Target, a bacterial NUDIX hydrolase: MERHFSAGGVVIKKERGRPKVLLIKDGYGRWTWPKGHIEKGESPEQAAIREISEETGQKKIEVVEELGKQQYYFTLKGKKIFKTVYIFLVKAAAREKLAVQTSEVQCAGWFRPEEAAGRIEYKGSRSLLEEGIDIFRRKFC

Starting design, a nanobody (VHH): EVQLVESGGGLVQAGESLRLSCAASGSISGYRSMGWYRQPPGKQREGVAAITRGGAEIYAESVKGRFAISKANAKNTVYLQMNSLRPEDTAVYYCKVRLPSSDYWGQGTQVTVSS

Structure prediction before any mutation:
Amino acid sequence: MERHFSAGGVVIKKERGRPKVLLIKDGYGRWTWPKGHIEKGESPEQAAIREISEETGQKKIEVVEELGKQQYYFTLKGKKIFKTVYIFLVKAAAREKLAVQTSEVQCAGWFRPEEAAGRIEYKGSRSLLEEGIDIFRRKFC
Amino acid sequence: EVQLVESGGGLVQAGESLRLSCAASGSISGYRSMGWYRQPPGKQREGVAAITRGGAEIYAESVKGRFAISKANAKNTVYLQMNSLRPEDTAVYYCKVRLPSSDYWGQGTQVTVSS
């Protein structure tokens, strides 16, 4: 069985004293957090930062801690693949413009925590997002 | 097609500095990121540093504070300034450019740090 590895993050900034969460609308039209493939020789943290920046243009970003993993199967070109996604809490700068990579994502936005939780469409993602929000509030708010 | 040419490798003593350059021929318009990987003797290739089109800099923990990545977009060139070199930094260093359609790799340049 072929194994794939990706990394991404719950990206949060503090804007005017309040947390805002970064979501992207992926190529399937679903709201989710930024993520992408881990390159050979790259750590999960390196991949998360690189992919977040590539997809959304954020540059002043740093990993706060690992939140967990998502694991699932899918089929690609007739092959069954087992995918692992490492999810990090990532802090972003308050005043950086979004620069969406439209070949990869449809759009992106900063959302209030409760709105982000309601928008995220992949099952199981909400709990990691909520945990990330809770940690961020404790550390930076 | 895109070709990547690394330069600046060599033999140095521990504590010294080197600056690697990687120039891209052909169009890299719309690149996602450029970066450096290294393969130490007998080990797997590992990420060293990357810079995204937007300017985010990513470093491996082992090189933070010692290495600095930069780019010159007008020259399609990415640089790696390597300061306070250690014997464990000895490796073949590879340039990589990520495009939406494909990734491109250089042929590598040897960096050897003697004690």
């Amino acid at each position: 069985m072929e194994r794939h590895f990706s990394a991404g993050g719950v990206v949060i900034k503090k804007e005017r004293g309040r947390p805002k969460v970064l979501l992207i609308k992926d190529g399937y039209g679903r709201w989710t957090w930024p993520k992408g493939h881990i390159e050979k020789g790259e750590s999960p943290e390196q991949a998360a930062i690189r992919e977040i920046s590539e997809e959304t243009g954020q540059k002043k970003i740093e990993v706060v801690e690992e939140l967990g993993k998502q694991q699932y199967y899918f089929t690609l070109k007739g092959k069954k693949i087992f995918k692992t996604v490492y999810i990090f809490l990532v802090k972003a700068a308050a005043r950086e413009k979004l620069a969406v990579q439209t070949s990869e994502v449809q759009c992106a936005g900063w959302f209030r925590p409760e709105e982000a939780a309601g928008r995220i469409e992949y099952k199981g993602s909400r709990s990691l997002l909520e945990e990330g929000i809770d940690i961020f509030r404790r550390k930076f708010c | 097609e895109v070709q990547l040419v690394e330069s600046g490798g060599g033999l140095v003593q521990a504590g010294e500095s080197l600056r690697l350059s990687c120039a891209a021929s052909g169009s890299i318009s719309g690149y996602r990121s450029m970066g450096w990987y290294r393969q130490p003797p007998g080990k797997q290739r590992e990420g060293v540093a990357a810079i995204t089109r937007g300017g985010a800099e990513i470093y491996a923990e082992s090189v933070k504070g010692r290495f600095a990545i930069s780019k010159a977009n007008a020259k399609n060139t990415v640089y790696l300034q390597m300061n306070s070199l250690r014997p464990e930094d000895t490796a073949v260093y590879y340039c990589k450019v990520r495009l939406p359609s494909s990734d491109y790799w250089g042929q590598g340049t040897q960096v050897t740090v003697s004690s």

The site centred on a target helix carrying Gln46, Ile49, Arg50, Glu51, Ser53 and Glu54. Around it lay loop residues Glu39 to Glu42, Gly57 to Lys59, and Gln101, Ser103 and Glu104, making a surface rich in glutamate. The starting nanobody met it with all three CDR loops and a framework residue, Gly47. Residues are numbered sequentially along each chain, not by an antibody scheme. All structures and outcomes here came from a structural model, and they remain predictions that no measurement has checked.

The first step was D103S in the binder's CDR3, where Asp103 sat close to the like charge of target Glu39. Predicted binding was essentially unchanged. The variant could not be placed on the target with confidence, so the serine's contacts were unknown. Removing a negative charge near a glutamate might have been expected to help, but no benefit showed, and the starting design was kept.

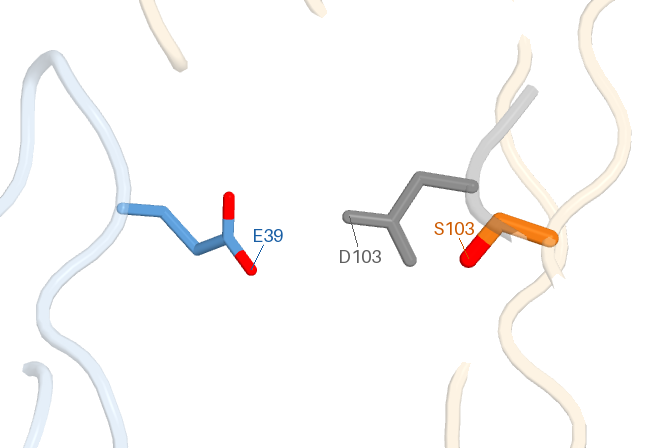
D103S near target Glu39, with the old side chain in gray, the new one in orange and target residues in blue. Throughout, dashed lines are the polar contacts of just the one model drawn; the description keeps to bonds found in a majority of the models.

The next step combined S33Y in CDR1 with D103G. Binder Ser33 hydrogen-bonded to target Glu54 and packed against it, while Asp103 lay near target Glu39. This variant came out behind in the prediction, and its position on the target was uncertain. A tyrosine ring may have been too large for the space where serine met Glu54, and glycine may have loosened CDR3, but the two effects could not be separated. Neither substitution was kept.

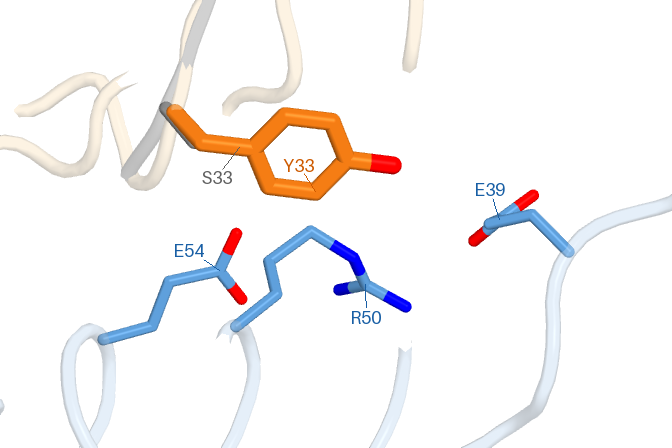
S33Y, with the variant laid onto the earlier design's pose, beside target Glu39, Arg50 and Glu54.

S29A changed a CDR1 serine that had no stable contact with the target. The prediction put the variant about level with the starting design. Ala29 also stayed clear of the target, and although binder Thr52 picked up packing against target Glu54, that brought no evident gain. Position 29 seemed indifferent to the loss of its hydroxyl, and the serine stayed.

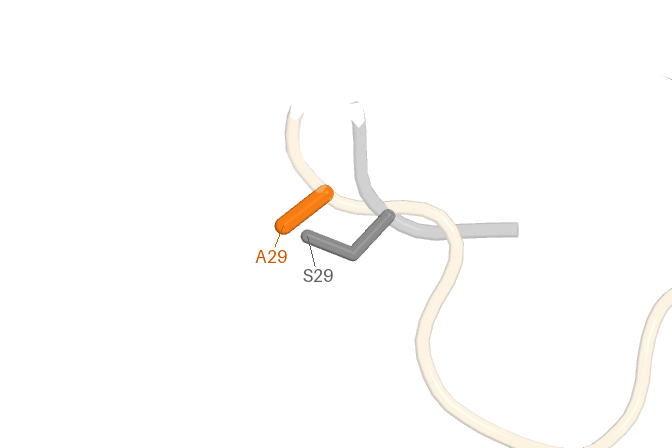
S29A, with no target residue near enough to be drawn.

Two CDR1 substitutions, G30R and S33G, were then made together. Binder Gly30 only grazed target Gln101, whereas Ser33 had its hydrogen bond and packing with target Glu54. The pair was predicted to bind more weakly, and the model gave no reliable arrangement for the complex. Glycine has no hydroxyl to offer Glu54, which was a plausible cost, though the bulky arginine at position 30 could also have contributed. Both were dropped.

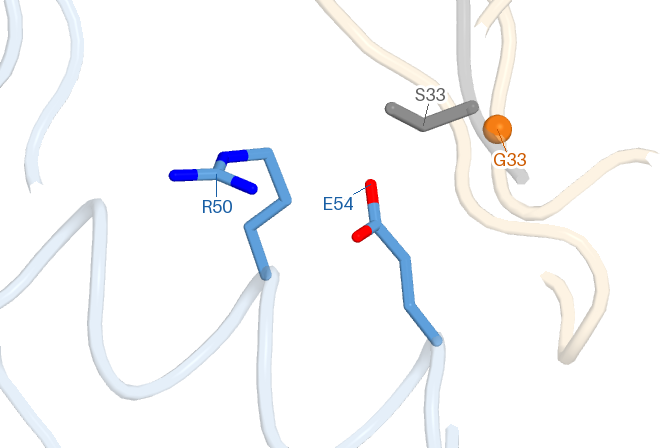
S33G beside target Arg50 and Glu54.

R32K exchanged one positive side chain for another in CDR1. Binder Arg32 formed salt bridges with target Glu51, Glu54 and Glu104, and packed against the latter two. With lysine, predicted binding was improved. Lys32 kept the packing on Glu54 and Glu104 but retained a salt bridge only to Glu104, so the contacts alone did not explain the gain. Possibly its compact ammonium group fitted among the glutamates more easily than arginine's broad guanidinium. The R32K variant became the best design so far.

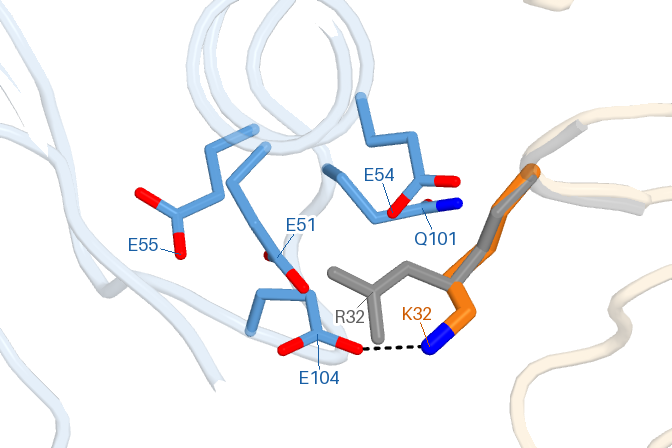
R32K among target Glu51, Glu54, Glu55, Gln101 and Glu104.

On that background, G30S was paired with P100G. Binder Gly30 lightly brushed target Gln101, and Pro100 in CDR3 rested against target Ser103. The variant fell far behind in the prediction, with no dependable pose from which to read contacts. Proline restricts the backbone and glycine frees it, so CDR3 may have lost a useful shape along with its packing on Ser103. A share for G30S could not be excluded, and neither change was carried forward.

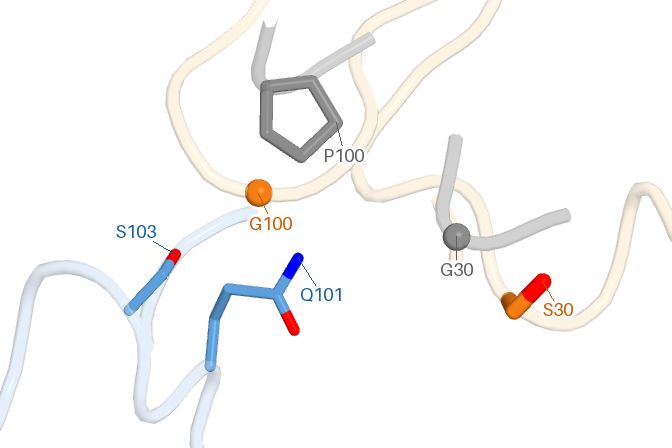
P100G and G30S with target Gln101 and Ser103.

E57I replaced a CDR2 glutamate that made no lasting contact with the target. Predicted binding was reduced. Ile57 did not engage the target either, but there were changes elsewhere: binder Gly30 gained a backbone hydrogen bond to target Gln101, and binder Gly47 lost its backbone-to-backbone hydrogen bond with target Gly41. The branched, nonpolar side chain may have shifted how the nanobody sat, with the lost bond mattering more than the new one. Glu57 was retained.

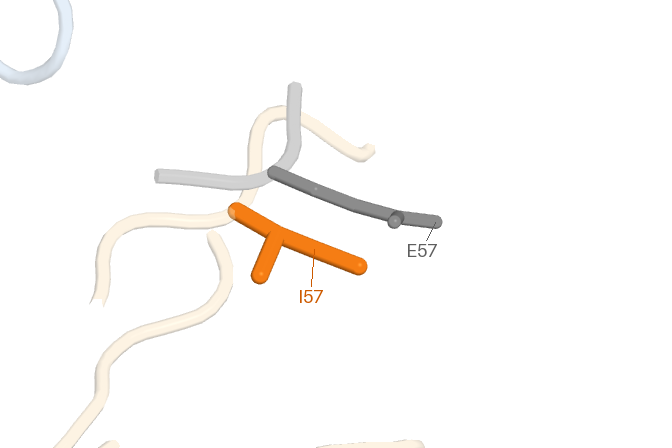
E57I, where no target residue lies close enough to be shown.

The following step joined K32N to P100H. Binder Lys32 packed on target Glu54 and Glu104 and formed a salt bridge with Glu104, while Pro100 lay against target Ser103. The result was predicted to bind much more weakly than the best design so far, and the model could not settle on how it docked. Asparagine is short and neutral, so it could not have supplied the salt bridge, and histidine lacks proline's hold on the backbone. Either loss might have accounted for the drop, and both substitutions were discarded.

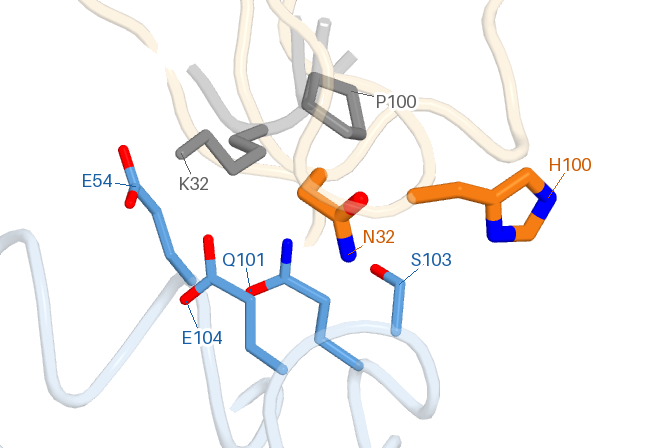
K32N and P100H with target Glu54, Gln101, Ser103 and Glu104.

G54A in CDR2 came together with S102A in CDR3. Binder Gly54 had only glancing contact with target Gly57 and Lys59, and Ser102 had no consistent partner on the target. This design came out far ahead in the prediction. Ala54 now packed against target Gly57, while Ala102 remained out of contact. A target glycine leaves its backbone exposed, so a methyl group could sit closely against it, and alanine may also have steadied the CDR2 turn. That made G54A the likelier contributor, although it was never tested alone and S102A could have acted through the shape of CDR3. Both joined R32K in the best design so far.

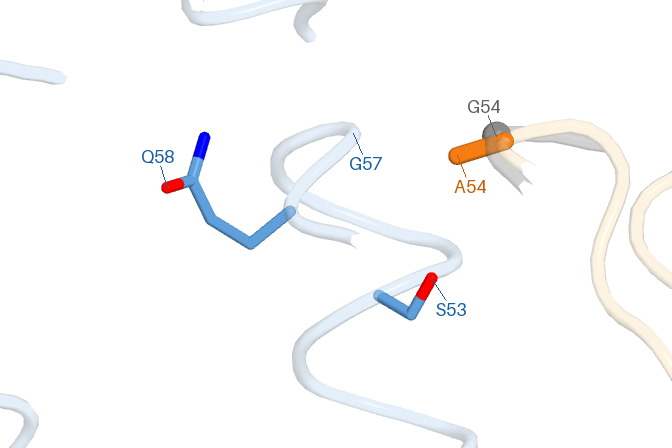
G54A beside target Ser53, Gly57 and Gln58.

K32A then shortened the binder lysine, which in this design packed on target Glu54 and formed a salt bridge with target Glu104. Predicted binding was sharply reduced. Ala32 still packed on Glu54, but the salt bridge was gone. Since this substitution was made alone, it gave good grounds to infer that position 32 needed a positive charge with the reach to meet Glu104. The lysine stayed.

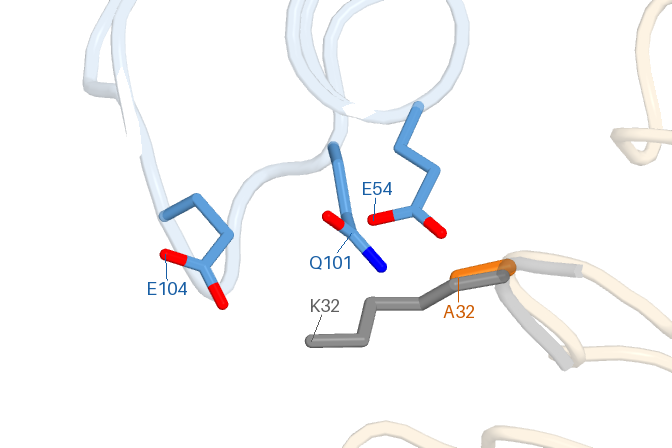
K32A with target Glu54, Gln101 and Glu104.

R98D reversed a charge in CDR3. Binder Arg98 formed salt bridges with target Glu39, Glu51 and Glu54, while lying close to the like charge of target Arg50. The variant finished far behind in the prediction. Asp98 put a negative charge near Glu39 and Glu54, turning attraction into likely repulsion. The disturbance also spread: binder Gly47 lost its backbone bond to target Gly41, binder Ile58 came away from target Ile49, and binder Asp103 no longer lay near Glu39. Arg98 appeared to anchor the wider interface, and it was kept.

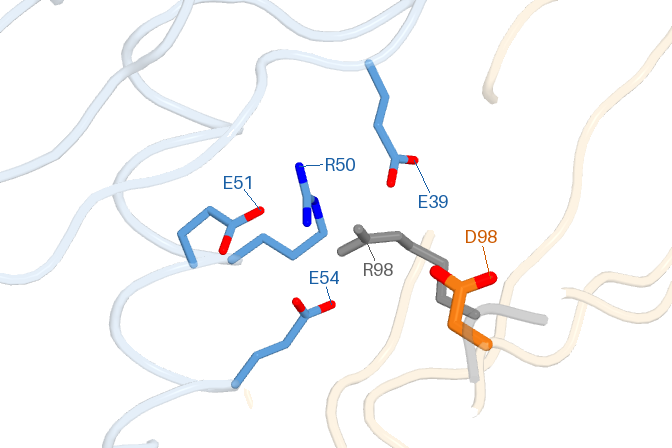
R98D among target Glu39, Arg50, Glu51 and Glu54.

S33G was next made on its own, removing the binder side chain that hydrogen-bonded to and packed against target Glu54. The model predicted weaker binding. Gly33 made no steady contact, and binder Arg98 also lost its salt bridge to target Glu51. The serine therefore seemed both to hold Glu54 directly and to help organize the neighbouring charges. This suggested that S33G could have explained at least part of the earlier decline with G30R. Ser33 remained in place.

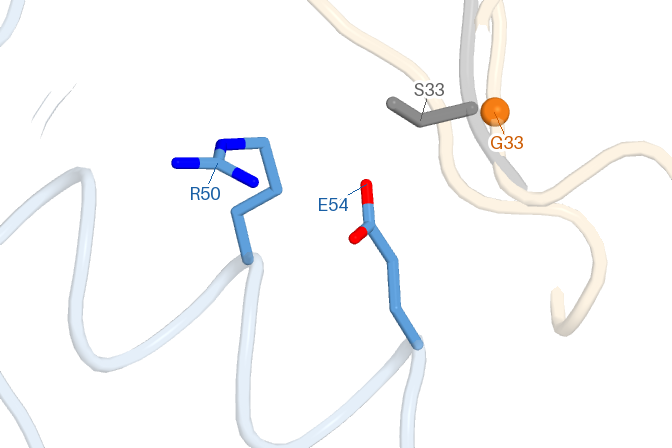
S33G next to target Arg50 and Glu54.

G30H put an imidazole ring on the CDR1 position where glycine just brushed target Gln101. Predicted binding hardly moved. His30 formed no persistent contact with the target, which suggested that this edge of the interface had room for a larger side chain but offered histidine no partner. The best design so far kept its glycine.

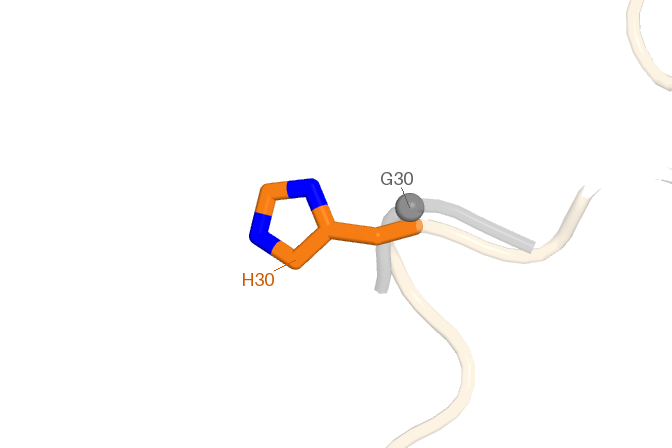
G30H, with no target residue within drawing range.

R98K kept the positive charge at the binder position where arginine bridged target Glu39, Glu51 and Glu54 near target Arg50. The variant came out behind in the prediction. Lys98 packed on Glu39, kept salt bridges to Glu39 and Glu54, and was still near Arg50, but it no longer reached Glu51. A new hydrogen bond from binder Tyr37 to target Glu39 did not make up the difference. Arginine's wide guanidinium probably spanned this cluster of carboxylates better than lysine's single ammonium group, so the exchange favored at position 32 did not transfer here. Arg98 was retained.

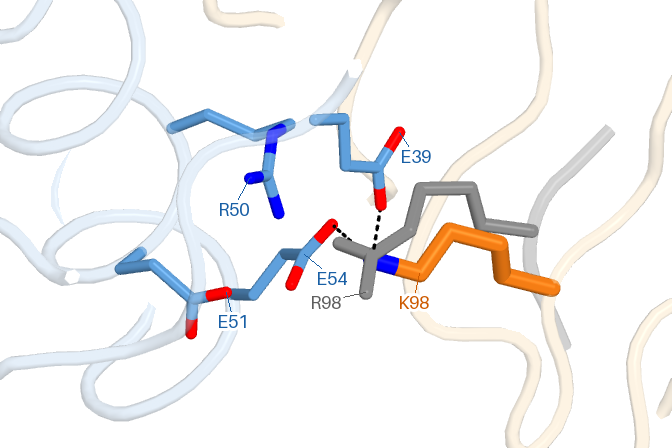
R98K with target Glu39, Arg50, Glu51 and Glu54.

G30S was then combined with A54N. Binder Gly30 made faint contact with target Gln101, and Ala54 packed against target Gly57. The pair was predicted to bind more weakly. Ser30 touched Gln101 as lightly as glycine had, while Asn54 packed on both Gly57 and Lys59, and binder Thr52 lost its packing against target Arg50. The larger, polar asparagine may have nudged CDR2 away from the helix, although its effect was not isolated from that of G30S. Neither substitution was adopted.

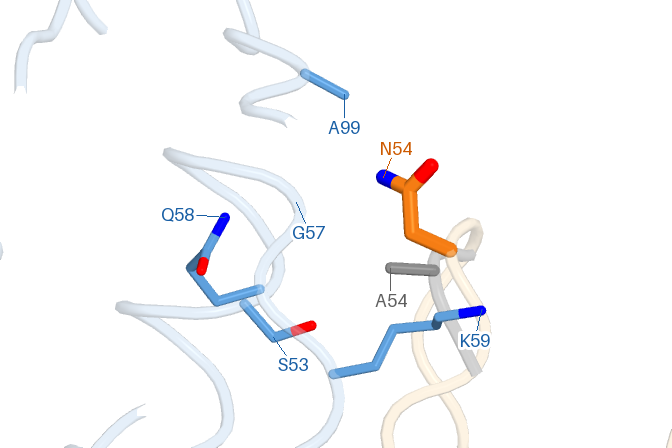
A54N with target Ser53, Gly57, Gln58, Lys59 and Ala99.

The best design overall carried R32K, G54A and S102A. It was predicted to bind much more tightly than the starting nanobody, and its interface was modelled with confidence.

Final design: EVQLVESGGGLVQAGESLRLSCAASGSISGYKSMGWYRQPPGKQREGVAAITRAGAEIYAESVKGRFAISKANAKNTVYLQMNSLRPEDTAVYYCKVRLPSADYWGQGTQVTVSS

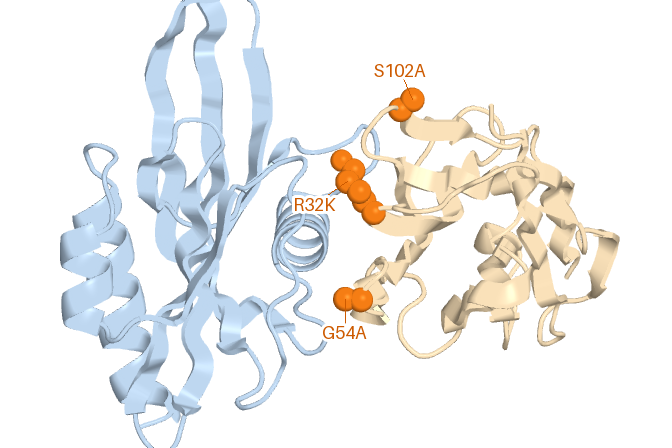
The whole final complex, with the target in pale blue, the binder in pale orange and the side chains that differ from the start as orange spheres.

Taken together, the predictions favored a binder that met the target's glutamates with well-placed positive charges. Binder position 98 did best with arginine, spanning target Glu39, Glu51 and Glu54, and position 32 with lysine, reaching target Glu104. Between them, the small hydroxyl side chain of binder Ser33 held target Glu54. Binder Lys96 added a salt bridge to target Glu39, though it was never varied.

In CDR2, the predictions favored a small nonpolar alanine at position 54 against target Gly57, with the caveat that it arrived alongside Ala102. The other contacts of the final model involved positions left untested: binder Thr52 on target Arg50 and Ser53, binder Ala56 on target Lys59, binder Ile58 on target Gln46, Ile49 and Arg50, and the backbone bond from binder Gly47 to target Gly41.

The predictions argued most clearly against an acidic residue at binder position 98 or a short, neutral one at 32. They also disfavored glycine at 33 and isoleucine at 57. Tyrosine at 33, asparagine at 54 and replacements for Pro100 all fared poorly, but only in paired substitutions, so those warnings were less certain. The single changes tried at binder positions 29, 30 and 103 offered no predicted gain.